Engineer: The target is the phosphohistidine phosphatase SixA from Gammaproteobacteria: MQILILRHGEADPYARPDCQRRLTGRGILETEAILSRQLPSLQSVTQIWASPYVRAQETARLVQKILPGIEVQTTDLLVPEANPQRLANAIEAAEMDSVLLVSHQPLVGVFLDWLAGLEPGSHRLGTSALACVETEVIAADCGHLQWVDQP

The starting binder is a nanobody: EVQLVESGGGLVQAGGSLRLFCAASGFPFEDFAMAWLRQAPGKRREWVAYIKDEENINYADSVRDRFTISRDNAKNTVSLQMNSLKPEDTAIYFCAAIPLGFGVDLEDPSSYWHWGQGTQVTVSS

Predicted starting complex, target first:
């Protein structure tokens, strides 16, 4: 199974409430560049799951532009403070070959480190960062980090 | 592997009662919303009831006050107590599941990820 983890693009730091912060122009351009570079790896994606926060939804729409025909599933399992074990359980239960997750720190870092058996806090995923993990089982230390790409 | 297995269906006289059971395996049951849906002959599948937890339960208007959904997280079961049964309740009843946290319409049959094979309920006059 392939799990792609995308942190939303740079967003306006001063908009309120936090969940309404929109992507900046730089956030859009950096995300588009990452997606263009990794397009070959994205071809096998069958589902996009995204946080309900505006910046994650806008990031997911940029993914849809290069992967037309793939629907975005909105879930609270991808908000910044979500429980990584509940996210893992949902991914396993979906019984699919490839998913792209559009989410935030701290969740993306915690989930990546947990899945791939990395030291907690060892991977800092900046905005627009994209990580690829392959695993047979969605459990602690069972994933293999293939690559990370950042602006 | 996710599995949902229904039981407890059968033939009953109008005004009677039945209790359906659904046994779930292959997923962390507590993290899922559970539902009962039904399909009458020649009709589309329709939602009957869903349960997230003891405080988050809802029923279709046609069964409200007659049917009671409940879940037992220790046994990984969901049940449907059906009272005051009517001939129009005749259908195949399906157990269904979806993870909590997805912003979907739980009254829409297309929202559910996993389904049982169904159990027949027949209500005669």
């Amino acid at each position: 199974m392939q799990i792609l983890i995308l942190r939303h693009g740079e967003a306006d730091p001063y908009a309120r409430p936090d969940c309404q912060r929109r992507l900046t122009g730089r956030g859009i351009l950096e995300t588009e560049a990452i997606l263009s570079r990794q397009l070959p790896s994205l071809q096998s994606v069958t589902q996009i799951w995204a946080s309900p926060y505006v910046r994650a939804q806008e990031t997911a729409r940029l993914v849809q532009k290069i992967l037309p025909g793939i629907e975005v599933q909105t879930t609270d399992l991808l908000v910044p403070e979500a429980n990584p074990q509940r996210l893992a359980n949902a991914i396993e239960a979906a019984e699919m070959d490839s998913v792209l997750l559009v989410s935030h720190q701290p969740l993306v870092g915690v989930f990546l480190d947990w899945l791939a058996g990395l030291e907690p806090g060892s991977h800092r995923l900046g905005t627009s960062a994209l990580a690829c993990v392959e695993t047979e089982v969605i459990a602690a230390d069972c994933g293999h980090l293939q690559w990370v790409d950042q602006p | 592997e996710v599995q949902l297995v229904e039981s407890g269906g059968g033939l009953v006289q109008a005004g009677g009662s039945l209790r359906l059971f659904c046994a779930a395996s292959g997923f962390p049951f507590e993290d899922f919303a559970m539902a009962w849906l039904r399909q009458a002959p020649g009709k589309r599948r329709e939602w009957v009831a869903y349960i997230k937890d003891e405080e988050n339960i809802n029923y279709a208007d046609s069964v409200r006050d007659r049917f009671t959904i409940s879940r037992d997280n220790a046994k990984n079961t969901v049940s449907l107590q059906m009272n005051s049964l009517k001939p129009e309740d005749t259908a195949i009843y399906f157990c269904a599941a979806i993870p909590l946290g997805f912003g979907v319409d739980l009254e829409d049959p297309s929202s559910y990820w996993h389904w049982g094979q169904g159990t027949q309920v027949t209500v005669s006059s």

Where do they meet?

Analyst: Numbering runs sequentially along each chain, without an antibody scheme. The binder's CDR3 lies along target residues Gln73 to Leu77, a strand running into a loop, and reaches the target's Trp49. CDR1 and CDR3 share the target helix spanning Arg86 to Ala94, while framework Val2 hydrogen-bonds through its backbone to target Glu95. All structures and outcomes here are computed, with no experimental measurement behind them.

Engineer: Would the nanobody be expected to bind better or worse after Gly101→Tyr/Phe102→Gln?

Analyst: Worse, apparently, so the start remains our reference, the best design so far. In CDR3, Gly101 makes backbone hydrogen bonds to target Thr75 and Asp76, and Phe102 rests against target Trp49, Gln73, Thr75 and Leu77. The variant has no reliable pose. Tyrosine may crowd the site and polar glutamine may pack poorly, but their effects cannot be separated.

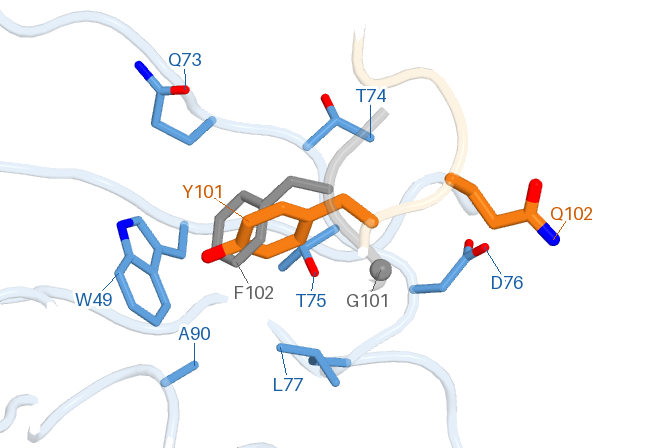
Gly101→Tyr/Phe102→Gln is overlaid on the reference pose, with old side chains gray, new ones orange and target residues, including Trp49, Thr75 and Asp76, blue. Throughout, dashed lines are the polar contacts of just the one model drawn; the text follows the consensus of the predictions, so the two can differ.

Engineer: Is Asp31→Gln/Phe102→Leu predicted to be the better binder?

Analyst: No, predicted worse. Asp31 in CDR1 forms a salt bridge with target Arg86 and a hydrogen bond with Asn89. Glutamine lacks the charge, and leucine lacks Phe102's broad ring. Either loss could matter, and the new contacts are uncertain.

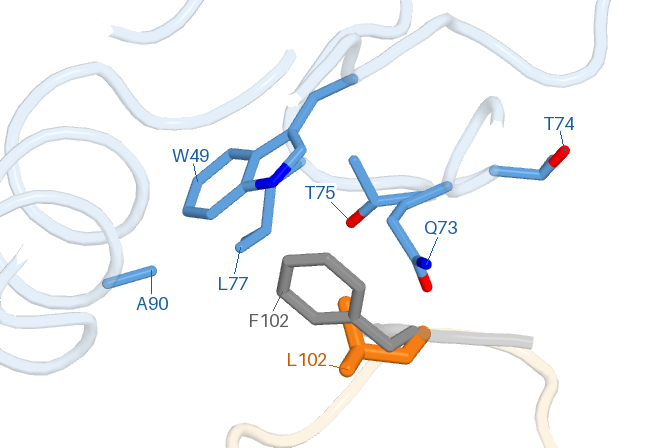
Phe102→Leu is placed on the reference pose beside target Trp49, Gln73, Thr75 and Leu77.

Engineer: Up, down, or flat: predicted binding after Pro99→Met/His114→Met?

Analyst: Down. In CDR3, Pro99 sits against target Ala90, and His114 hydrogen-bonds to the backbone of target Ala93. The variant cannot be placed with confidence, but methionine offers neither proline's rigidity nor histidine's polar ring, and either change might loosen the fit.

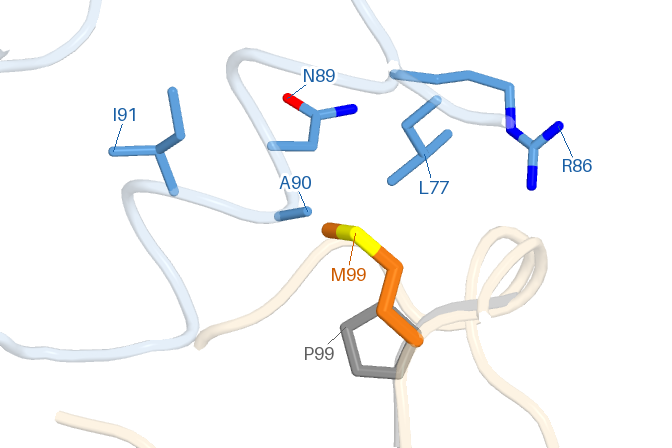
Pro99→Met is superimposed on the reference pose near target Leu77, Arg86 and Ala90.

Engineer: Is Leu100→Ile/Glu107→Arg expected to bind the target worse?

Analyst: No, better, and it becomes the reference. Binder residue 100 hydrogen-bonds to target Arg86 through its backbone before and after, while residue 107 has no consistent target contact in either form. The contacts don't explain the gain, and neither CDR3 substitution can take the credit alone.

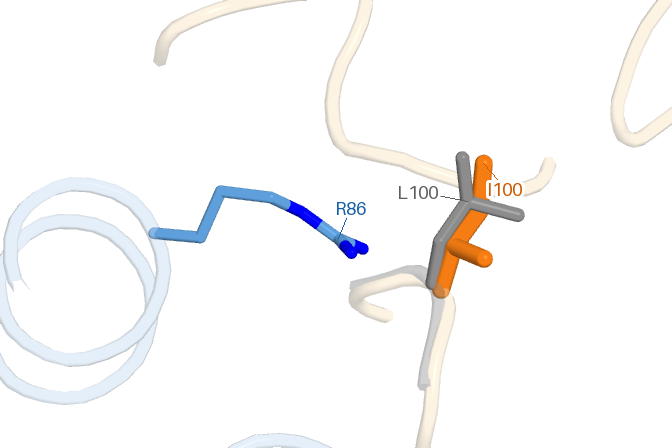
Leu100→Ile is shown beside target Arg86.

Engineer: Would modelled binding be better or worse after Trp113→Asp/His114→Asn?

Analyst: Much worse. The binder's Trp113 lies against target Trp49, Ala93 and Ala94, a largely nonpolar surface that probably suits a small, charged aspartate poorly. Asparagine may also miss His114's hydrogen bond. With no dependable pose, both explanations remain inferences.

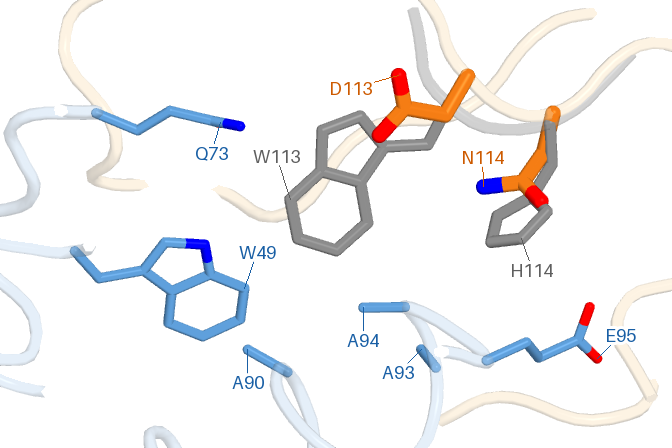
Trp113→Asp/His114→Asn is overlaid on the reference pose near target Trp49, Ala93 and Ala94.

Engineer: Is the Phe102→Met variant predicted to bind better?

Analyst: No, far worse, and its placement is uncertain. This substitution isolates binder position 102. Methionine is hydrophobic too, so that property alone seems insufficient. The target surface around Trp49 and Leu77 may need the shape of a flat, rigid ring.

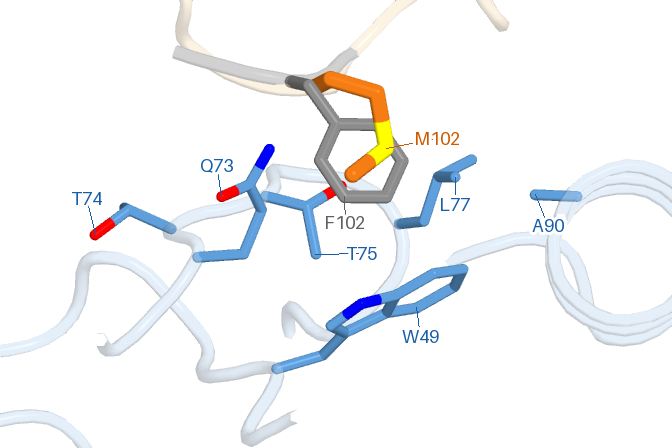
Phe102→Met appears with target Trp49, Gln73, Thr75 and Leu77.

Engineer: Does computed binding go up, down, or stay flat after Phe27→Val?

Analyst: Up, so Val27 joins Ile100 and Arg107 in the reference. This CDR1 position only grazes target Ala93 with either side chain, and the backbone hydrogen bond between binder Gly103 and target Thr74 is lost. Nothing in those contacts accounts for the improvement.

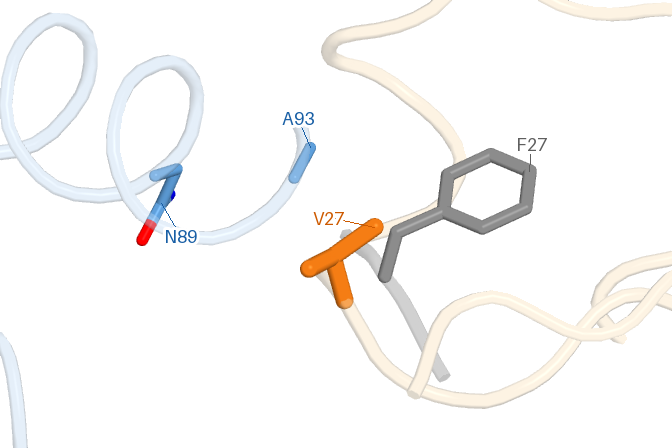
Phe27→Val is shown near target Asn89 and Ala93.

Engineer: Is Phe102→Ala expected to bind worse?

Analyst: Yes, far worse. No convincing pose emerges. Alanine's methyl group presumably cannot span the surface that the ring covers, across target Trp49, Gln73, Thr75 and Leu77.

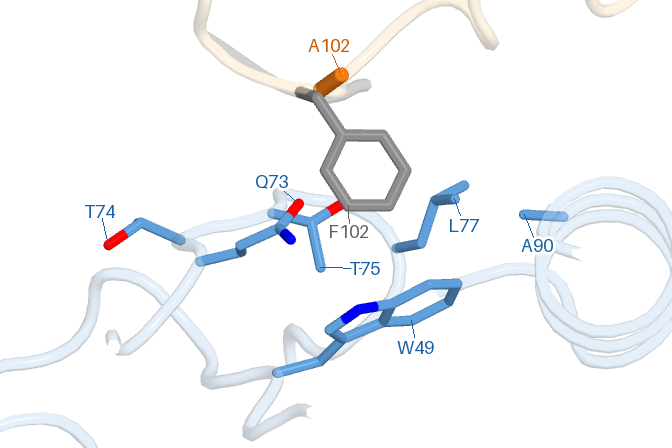
Phe102→Ala is placed on the reference pose by target Trp49, Gln73, Thr75 and Leu77.

Engineer: Would the prediction be better or worse after Pro28→Thr?

Analyst: Neither, it should be similar. Pro28 in CDR1 leans on target Asn89, whereas threonine hydrogen-bonds to it, perhaps an even trade. The backbone bond between binder Gly103 and target Thr74 also returns, without a clear overall benefit. The reference keeps proline.

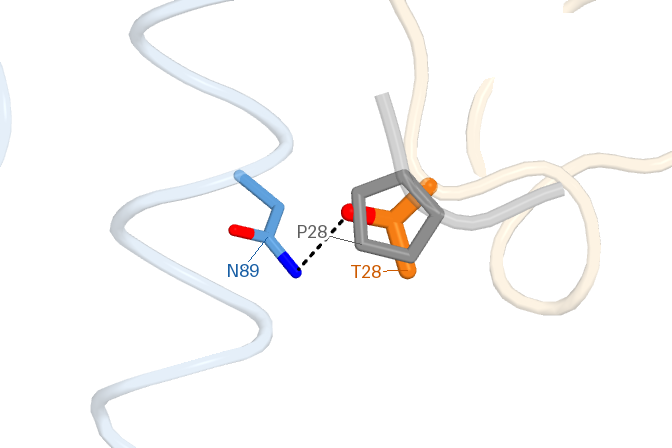
Pro28→Thr appears beside target Asn89.

Engineer: Is Asp31→Pro/Phe102→Tyr predicted to be the better binder?

Analyst: No, predicted far worse, with no trustworthy pose. Proline cannot reproduce Asp31's polar bonds to target Arg86 and Asn89. Tyrosine keeps the ring at 102 but adds a hydroxyl that may not fit. Either could be responsible.

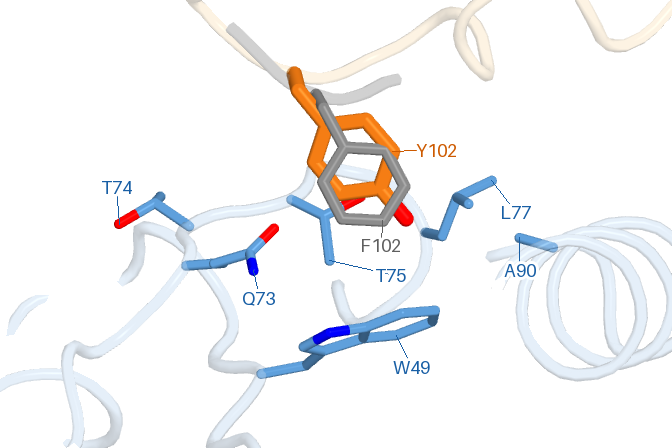
Phe102→Tyr is superimposed on the reference pose near target Trp49, Gln73, Thr75 and Leu77.

Engineer: Up, down, or flat: expected binding after Phe102→Ile/Asp105→Ile?

Analyst: Sharply down. The new contacts are unresolved, but branched isoleucine probably replaces the ring poorly against target Trp49 and Leu77. Asp105 in CDR3 has no persistent target contact, though changing it could still affect the loop's shape.

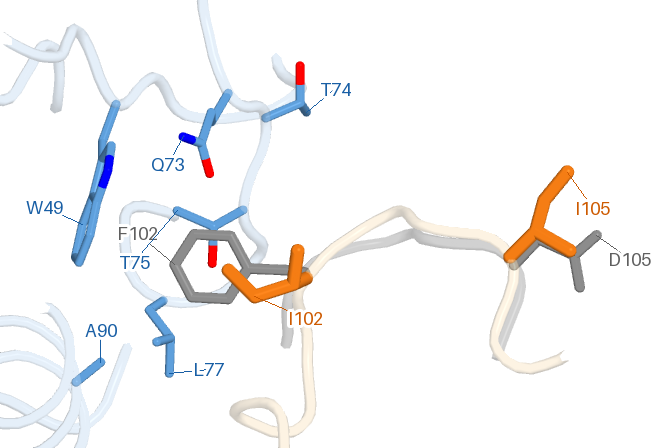
Phe102→Ile/Asp105→Ile is overlaid on the reference pose with target Trp49, Thr75 and Leu77.

Engineer: Is Gly101→Glu predicted to bind the target worse?

Analyst: Yes, much worse. Gly101 brings the binder's backbone close enough to hydrogen-bond with target Thr75 and Asp76, and the variant has no reliable placement. A side chain may obstruct that approach or disfavor the backbone's bend, which would also fit the earlier variant containing Tyr101. Glutamate might additionally repel Asp76.

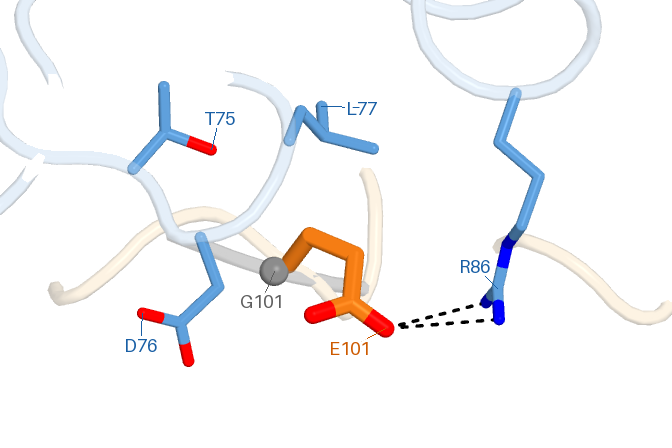
Gly101→Glu is placed on the reference pose near target Thr75, Asp76, Leu77 and Arg86.

Engineer: Would modelled binding be better or worse after Gly103→Leu?

Analyst: Far better, and Leu103 enters the reference. Gly103 in CDR3 only brushes target Thr74. With leucine, the backbone-to-backbone hydrogen bond to Thr74 is back, and the side chain settles against target Thr74 and Thr75. The added packing is the likelier cause, since the bond also returns with Pro28→Thr to little effect. Threonines are polar, but their methyl groups can offer leucine a nonpolar surface.

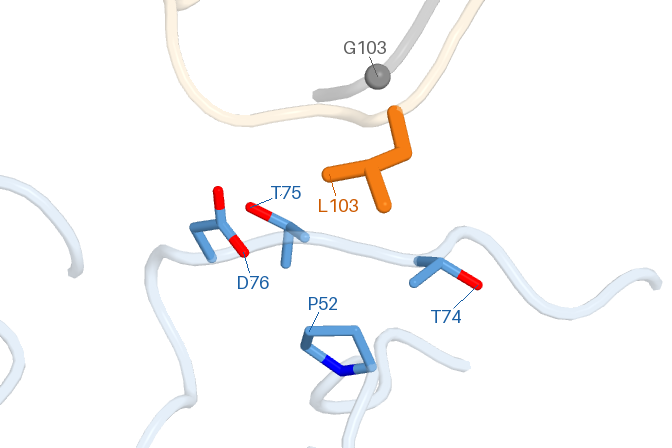
Gly103→Leu is shown with target Pro52, Thr74, Thr75 and Asp76.

Engineer: Is Pro28→Gln predicted to be the better binder?

Analyst: No, predicted comparable, so Pro28 stays. Proline's packing against target Asn89 gives way to a glancing contact from glutamine, suggesting that this packing contributes little.

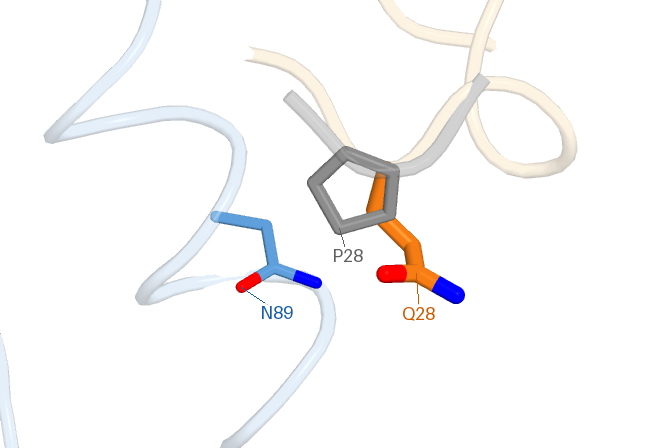
Pro28→Gln appears next to target Asn89.

Engineer: Up, down, or flat: predicted binding after Phe32→Thr/Phe102→Tyr?

Analyst: Down a long way, with no dependable pose. Phe32 in CDR1 covers target Ala93, which the smaller threonine may not reach, and tyrosine again adds a hydroxyl at binder position 102. Both variants containing Tyr102 fare badly, which casts suspicion on it, but neither isolates it.

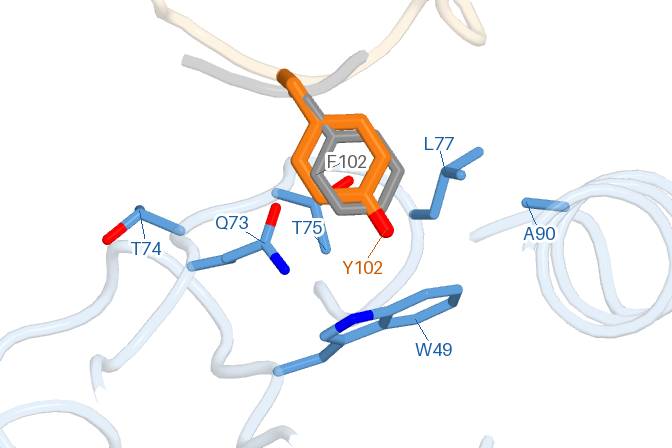
Phe102→Tyr is overlaid on the reference pose beside target Trp49, Gln73, Thr75 and Leu77.

Engineer: Which design comes out best overall?

Analyst: The one carrying Phe27→Val/Leu100→Ile/Gly103→Leu/Glu107→Arg: EVQLVESGGGLVQAGGSLRLFCAASGVPFEDFAMAWLRQAPGKRREWVAYIKDEENINYADSVRDRFTISRDNAKNTVSLQMNSLKPEDTAIYFCAAIPIGFLVDLRDPSSYWHWGQGTQVTVSS

It is predicted to bind far better than the start. Its interface is modelled with confidence, and binder Val2 and Val27 both rest against target Ala93 in it.

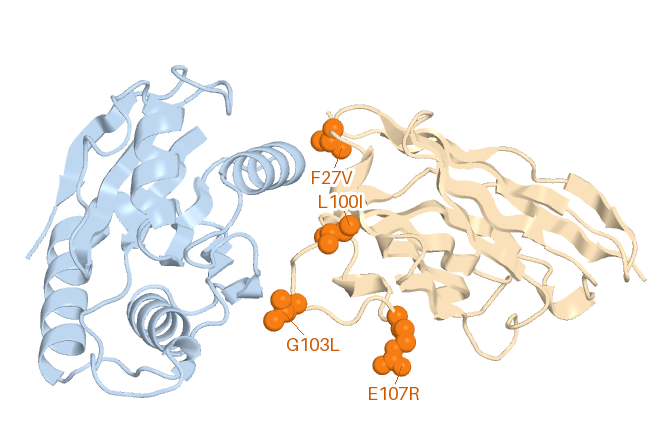
The whole final complex is shown with the target pale blue, the binder pale orange and side chains that differ from the start as orange spheres.

Engineer: So what does this target want from a binder?

Analyst: Along the target's strand and loop, the predictions favor a binder with glycine at 101 for close backbone hydrogen bonding, phenylalanine at 102 against target Trp49 and Leu77, and leucine at 103 over target Thr74 and Thr75.

Along the helix, the favored designs keep the binder's acidic Asp31 opposite target Arg86, nonpolar Phe32, Pro99 and Trp113 against the target's alanines, and His114 as a hydrogen-bond partner. Their individual importance is less certain, because they change only in paired substitutions. Elsewhere on the binder, valine is preferred to phenylalanine at 27, Ile100 and Arg107 are favored as a pair, and position 28 accepts proline, threonine or glutamine.

The predictions argue against a bulky or acidic residue at binder position 101, and against small polar replacements for Trp113 and His114 together. Most consistently, they disfavor giving up Phe102, even for hydrophobic methionine.